Substitutions in a minibinder against Staphylococcus genomic island nu Sa alpha2

The target was the Staphylococcus protein designated genomic island nu Sa alpha2: MVSEEEFRLLKQSITELAAKMGNNQLETYSVSLLFLEMEYGLESFDKIFTAFLRYTSERHSDDMNAEDLKVLIDKYNESNHEISDFMKNKIIIGFATNYIPSLGELATELQTDMICNGIKKENN

The starting design was an 80-residue minibinder: SSEEEKKREFREAMEANLAGDRRDLDYLKAKAEKLGKKYAGDPTLRRMYEEEIVPLLDAVQRILDDLMAQDFEDVWRAYQ

A model of the two together, with the target as the first chain:
Amino acid sequence: MVSEEEFRLLKQSITELAAKMGNNQLETYSVSLLFLEMEYGLESFDKIFTAFLRYTSERHSDDMNAEDLKVLIDKYNESNHEISDFMKNKIIIGFATNYIPSLGELATELQTDMICNGIKKENN
Amino acid sequence: SSEEEKKREFREAMEANLAGDRRDLDYLKAKAEKLGKKYAGDPTLRRMYEEEIVPLLDAVQRILDDLMAQDFEDVWRAYQ
Repeated sequence: MVSEEEFRLLKQSITELAAKMGNNQLETYSVSLLFLEMEYGLESFDKIFTAFLRYTSERHSDDMNAEDLKVLIDKYNESNHEISDFMKNKIIIGFATNYIPSLGELATELQTDMICNGIKKENN
Repeated sequence: SSEEEKKREFREAMEANLAGDRRDLDYLKAKAEKLGKKYAGDPTLRRMYEEEIVPLLDAVQRILDDLMAQDFEDVWRAYQ
């Protein structure tokens, strides 16, 4: 049921946020919350999740790259609204840290890039 | 020094992270309230909202409050 799916995505988001806080992790994200904020539903979440799982099952971690995953996000983007590169990075990190450990090395690279860029924007 | 610079960067990242967590929790509370009202006529969903969602949000709020009350020096010492 669509209404039950909305509550499940909400509960997933709260649970993921709690896990993030409990692990004291920096630069991780509740991926379900990102989908709520974009006004996507559990169907879009599941399609992208399944696409990421298939992608990782067909490759060694050394052959994975963020641009391939960003193409998959765009493929299953059900709105005409463009998803920013920054948001796509968050989605990849969120799936890696919450559901898909084989994306872990790629997520670490993205986290490092995001931290370094944020630090460079600050004055001394 | 390089250590002082790393400590400052860690503090700023931690503070930004906690601010983000607070915004996310506030958003989830607002979203939960909207869904609770939207489906108030469905006994199963109303019960899920009242008995599962609300208590979970309250528990996460307490975790956030505890994190925000931490002494930074203690957090830095543990991080190293």

The site ran along a target helix, whose Phe7, Leu10, Ile14 and Leu17 formed a hydrophobic stripe bordered by charged Glu6, Lys11 and Lys20. It continued through a target loop bearing Met21 and Leu26 to helical Leu33 and Glu37. The binder covered this surface with its first two helices. All structures were computed, and every effect on binding was estimated from the modelled interfaces rather than measured. Below, residues belong to the binder unless assigned to the target.

1. Leu57Met was predicted to be tolerated, with no net gain. Either side chain in helix 2 rested against target Ile14, although Ile53 lost its contact there in the variant. One medium-sized hydrophobic residue apparently served as well as another, and the starting design remained the current lead.

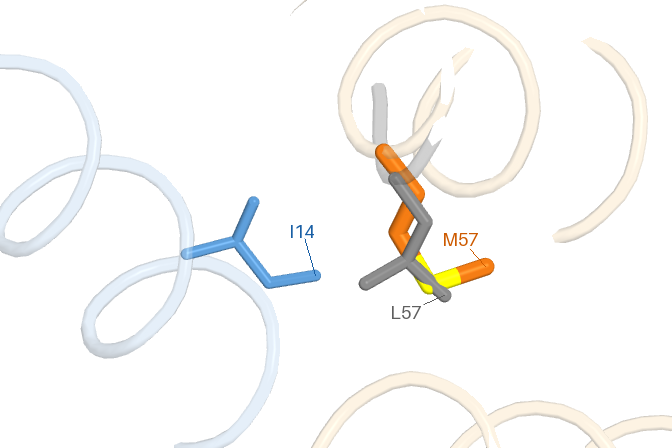
Leu57Met beside target Ile14, with the old side chain in gray, the new one in orange and the target in blue. In every panel, a dashed line is a polar contact in that particular model; the text goes by what most predictions agree on, which may be fewer bonds.

2. Ala13Gly, Asp21Thr, Leu25Pro and Ala32Glu, all in helix 1, were predicted to impair binding severely. Asp21 had formed a salt bridge with target Lys20, while the other three had little target contact. The variant could not be placed reliably. Loss of the charge pair or helix destabilization by proline and glycine may have been responsible.

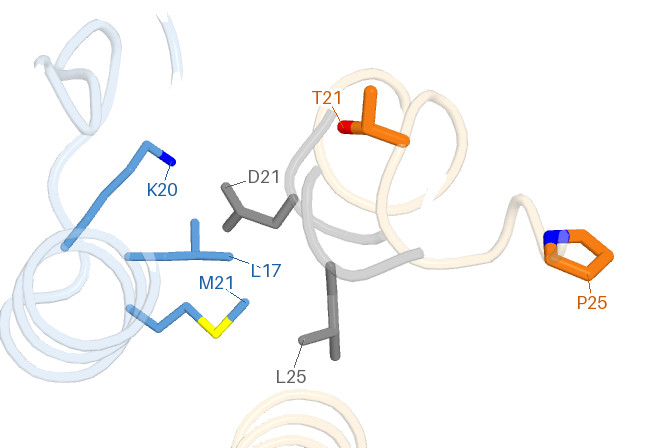
Asp21Thr and Leu25Pro, superimposed on the earlier pose, with target Leu17, Lys20 and Met21.

3. Computed binding fell sharply with Tyr27Phe, Gly36Ala, Leu45Ala and Leu67Arg, and no dependable complex emerged. Leu45 had covered target Ser3, Glu4 and Phe7, and Leu67 had met target Met21. Shortening one leucine and replacing the other with a charge may have loosened both ends of helix 2.

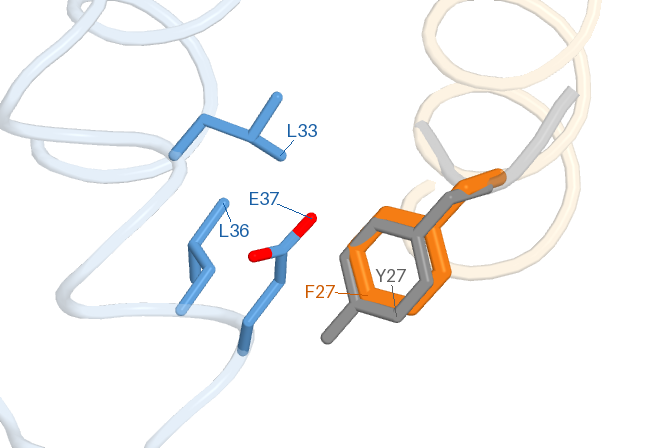
Tyr27Phe with target Leu33, Leu36 and Glu37.

4. Leu45Val left computed binding essentially unchanged and was not retained. Valine kept the contact with target Phe7 but no longer reached target Ser3 or Glu4. Elsewhere, Lys38 paired with target Glu6 and Ile53 reached target Phe7, which may have compensated.

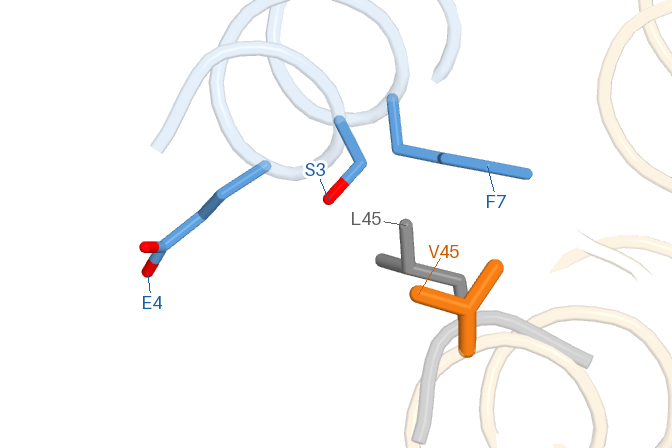
Leu45Val with target Ser3, Glu4 and Phe7.

5. The predicted effect of Glu9Asp, Glu12His, Leu35Val and Glu52Asp was neutral. Val35 still lay against target Glu6 and Phe7, and Asp52 preserved the salt bridge to target Lys11, suggesting that shorter residues of the same character sufficed. Asp9 newly touched target Ile119 and Lys31 paired with target Glu6, but the current lead stood.

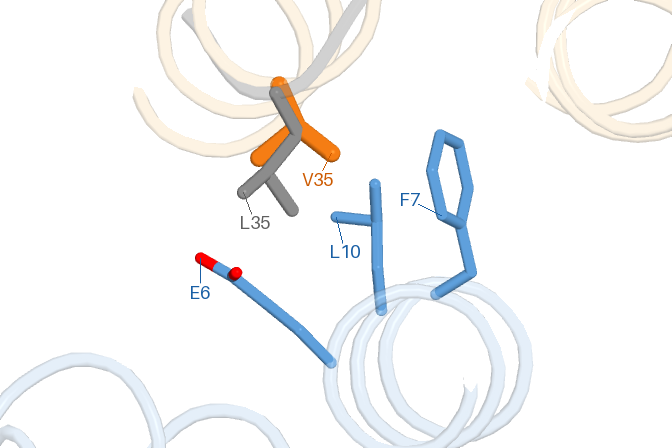
Leu35Val with target Glu6, Phe7 and Leu10.

6. Glu9Ala, Asp21Phe, Gly36Ala and Val60Ala were together predicted to be damaging. Phe21 lay against target Lys20 and Met21 but could not form the salt bridge, and Asn17 lost its hydrogen bond to the same lysine. Ala60 only grazed target Ala18 and Met21, which valine had covered. Depriving the lysine of polar partners was a plausible cause, though it was not isolated.

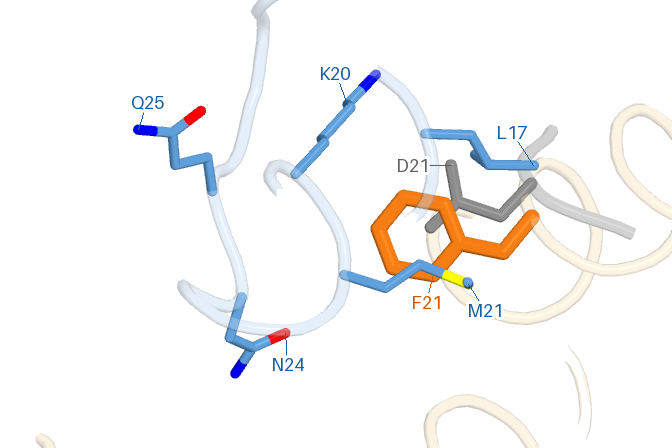
Asp21Phe with target Leu17, Lys20, Met21, Asn24 and Gln25.

7. Ile63Lys was predicted to improve binding and gave the new current lead. The lysine, in helix 2, kept the contact with target Met21 and added a hydrogen bond to the backbone of target Ala18. Carbonyls near the end of a helix often lack partners, so an amino group probably suited this spot. In helix 1, Phe10 and Met14 reached target Asn24, while Asn17 released target Lys20 and Leu26.

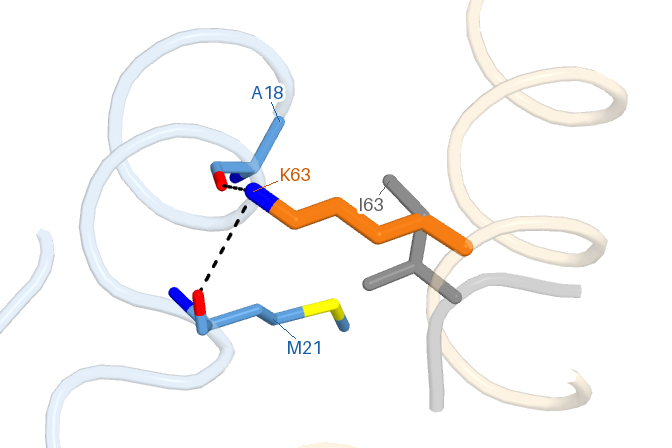
Ile63Lys with target Ala18 and Met21.

8. For Lys6Arg, Asp21Leu, Met48Tyr and Val60Ala, the predicted effect was strongly negative. Leu21 made only nonpolar contact with target Lys20 where aspartate had formed a salt bridge, and Ala60 drew back from target Ala18 and Met21. Tyr48 still met target Phe7, and Arg6 lay outside the interface. The lost charge pair was again a likely contributor.

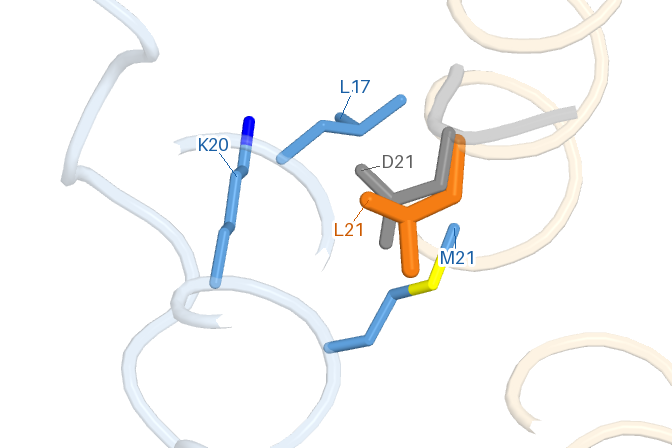
Asp21Leu with target Leu17, Lys20 and Met21.

9. Computed binding went down with Lys63Thr. Threonine still touched target Met21 but lost the backbone hydrogen bond to target Ala18, and several helix 1 contacts reverted to their starting pattern. Since isoleucine and threonine both trailed lysine, a long side chain ending in a hydrogen-bond donor seemed to matter.

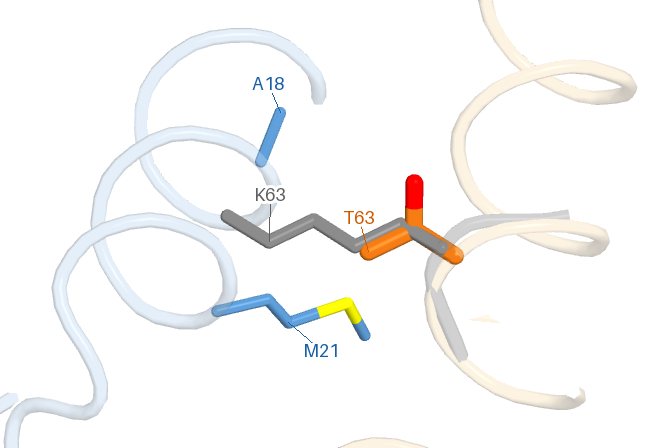
Lys63Thr with target Ala18 and Met21.

10. Asp24Arg was predicted to impair binding. Asp24, in helix 1, sat near the like-charged target Glu37, yet arginine formed no salt bridge there. It retained target Leu17 but lost target Leu33, while Tyr27 gained a hydrogen bond to target Glu37. A compact fit between the leucines may have mattered more than relief of the repulsion.

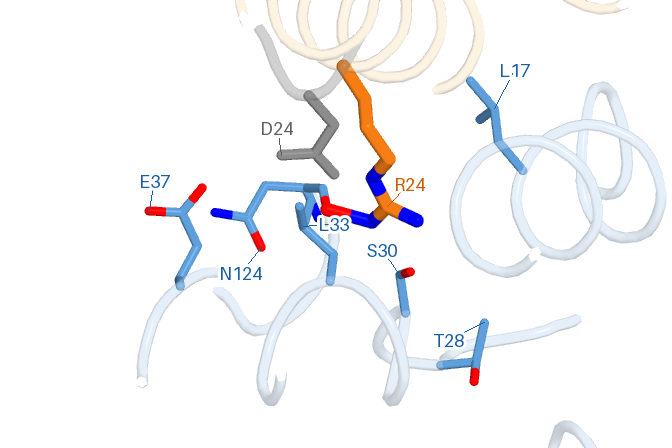
Asp24Arg with target residues including Leu17, Leu33 and Glu37.

11. Met14Arg, Asn17Ser, Tyr27Phe and Leu56Ala were predicted to be advantageous, and all four joined Lys63 in the current lead. Phe27 kept tyrosine's contacts with target Leu33 and Glu37 and added target Leu36, consistent with a nonpolar ring suiting this patch. Arg14 stayed against target Asn24, Ser17 remained peripheral, and Ala56 largely withdrew from target Ile14. The benefit could not be assigned to any one substitution.

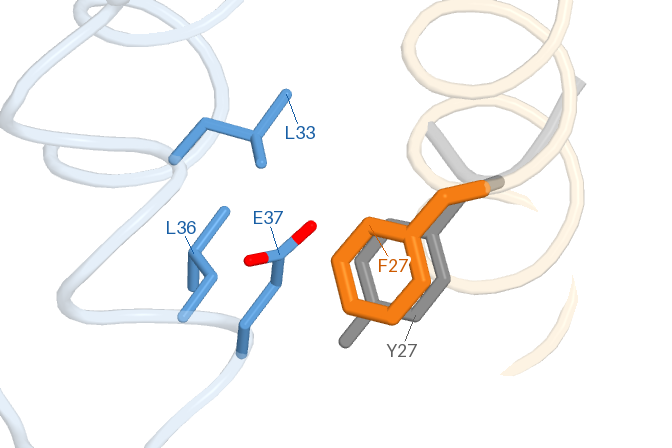
Tyr27Phe beside target Leu33, Leu36 and Glu37.

12. With Asp21Leu, Leu45Gly, Lys63Arg and Leu67Phe, computed binding dropped steeply. Leu21 reached target Leu26 but gave up the salt bridge, and Gly45 scarcely met target Phe7. Arg63, despite keeping the charge, lost lysine's hydrogen bonds to the backbone of target Ala18 and Met21. Phe67 kept target Met21 but not target Gly22. Any of these losses could have contributed.

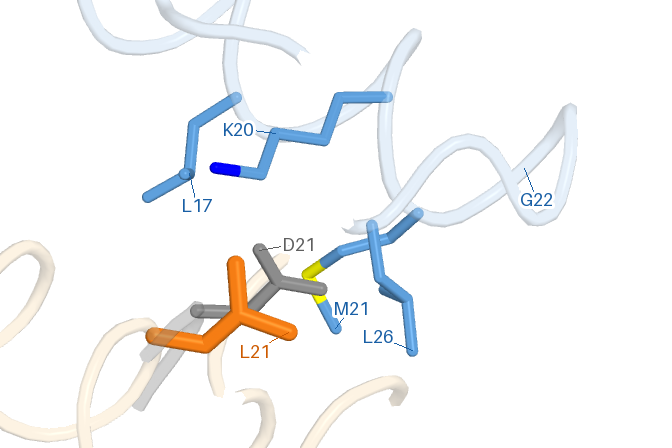
Asp21Leu with target Leu17, Lys20, Met21, Gly22 and Leu26.

13. Val60Ala and Tyr79His had a positive predicted effect, and both were carried forward. Valine had rested against target Leu17, Ala18 and Met21, whereas alanine only brushed the surface. Ala56 gained contact with target Lys11, and Ile53 lost target Ile14. Position 79, in helix 3, had no stable target contact before or after. The contacts did not explain the gain, but it suggested that Val60Ala need not have caused the losses in variants 6 and 8.

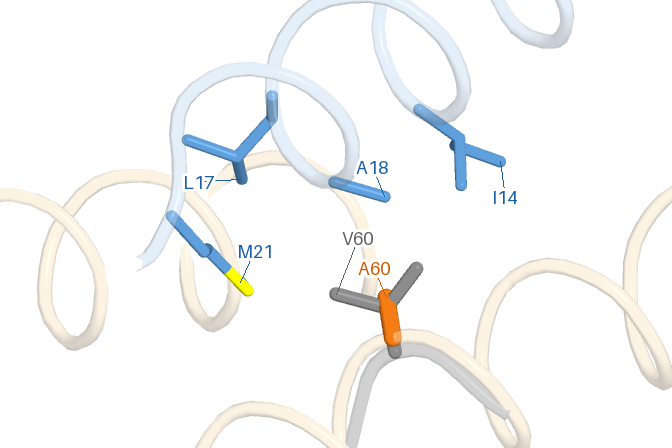
Val60Ala with target Ile14, Leu17, Ala18 and Met21.

14. Leu35Lys with Tyr39Leu was predicted to be tolerated, leaving the current lead in place. Lys35 formed a salt bridge with target Glu6 and touched target Val2, while Leu39 lost tyrosine's hydrogen bond to that glutamate and its contact with target Ser3. Both stayed against target Phe7, so one polar interaction may have replaced another.

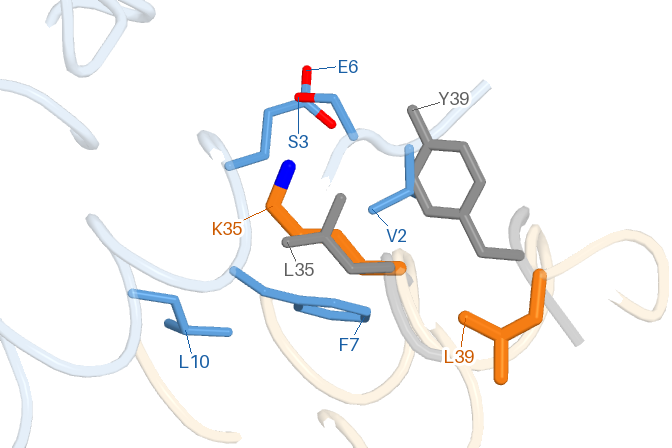
Leu35Lys and Tyr39Leu with target Val2, Ser3, Glu6, Phe7 and Leu10.

15. The predicted effect of Arg14Met, Lys38Val, Leu45Ile and Met48Tyr was negative. In the current lead, Arg14 donated a hydrogen bond to target Asn24, which methionine could not supply. Tyr48 kept target Phe7 but lost target Arg8, Ile45 preserved leucine's contacts, and Val38 lay clear of the target. Positions 14 and 48 were the likelier causes, although neither was tested alone.

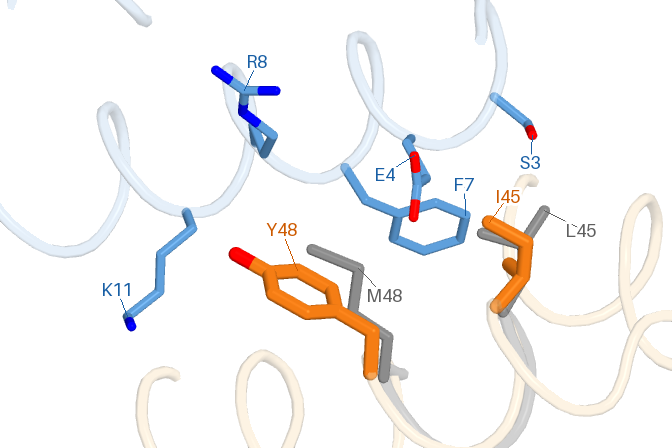
Leu45Ile and Met48Tyr with target Ser3, Glu4, Phe7, Arg8 and Lys11.

16. Glu52Tyr, Ile53Gln, Ala60Trp and Leu64Val were predicted to be highly damaging, and the binder could not be positioned with confidence. These helix 2 substitutions removed the acid paired with target Lys11, put a polar residue where isoleucine had met target Phe7 and Leu10, and shortened a partner of target Met21. Tryptophan may also have been too bulky for position 60.

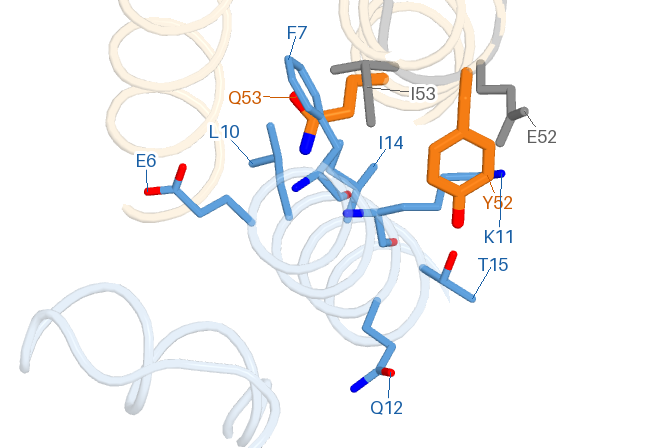
Ile53Gln and Glu52Tyr, superimposed on the earlier pose, with target residues including Phe7, Leu10, Lys11 and Ile14.

Variant 13 was the best design overall, with a confidently modelled interface and far better predicted binding than the start. It carried Met14Arg, Asn17Ser, Tyr27Phe, Leu56Ala, Val60Ala, Ile63Lys and Tyr79His.

Its sequence was: SSEEEKKREFREAREASLAGDRRDLDFLKAKAEKLGKKYAGDPTLRRMYEEEIVPALDAAQRKLDDLMAQDFEDVWRAHQ

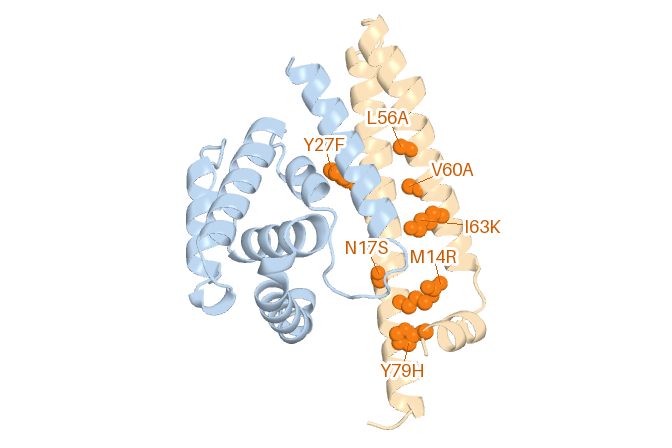
The final complex, with the target in pale blue, the binder in pale orange and side chains differing from the start as orange spheres.

Overall, the predictions favored hydrophobic cover along the target helix. Leu35, Tyr39, Leu45, Met48, Tyr49 and Ile53 surrounded target Phe7, while Leu25, Leu28 and Leu57 continued along the stripe. Leu64 and Leu67 met target Met21, and Phe27 lay on target Leu33 and Leu36. Conservative changes were tolerated at positions 35, 45 and 57, and alanine sufficed at 56 and 60.

Around this core, the predictions favored specific polar partners. The clearest was lysine at 63, reaching the target backbone. Aspartate was also preferred to arginine at 24. Combined substitutions gave weaker support for aspartate at 21 facing target Lys20, an acid at 52 facing target Lys11, and arginine at 14 facing target Asn24. With the same caution, the predictions argued against helix breakers in helix 1, uncharged residues at 21, alanine or glycine at 45, a polar residue at 53 and a bulky ring at 60.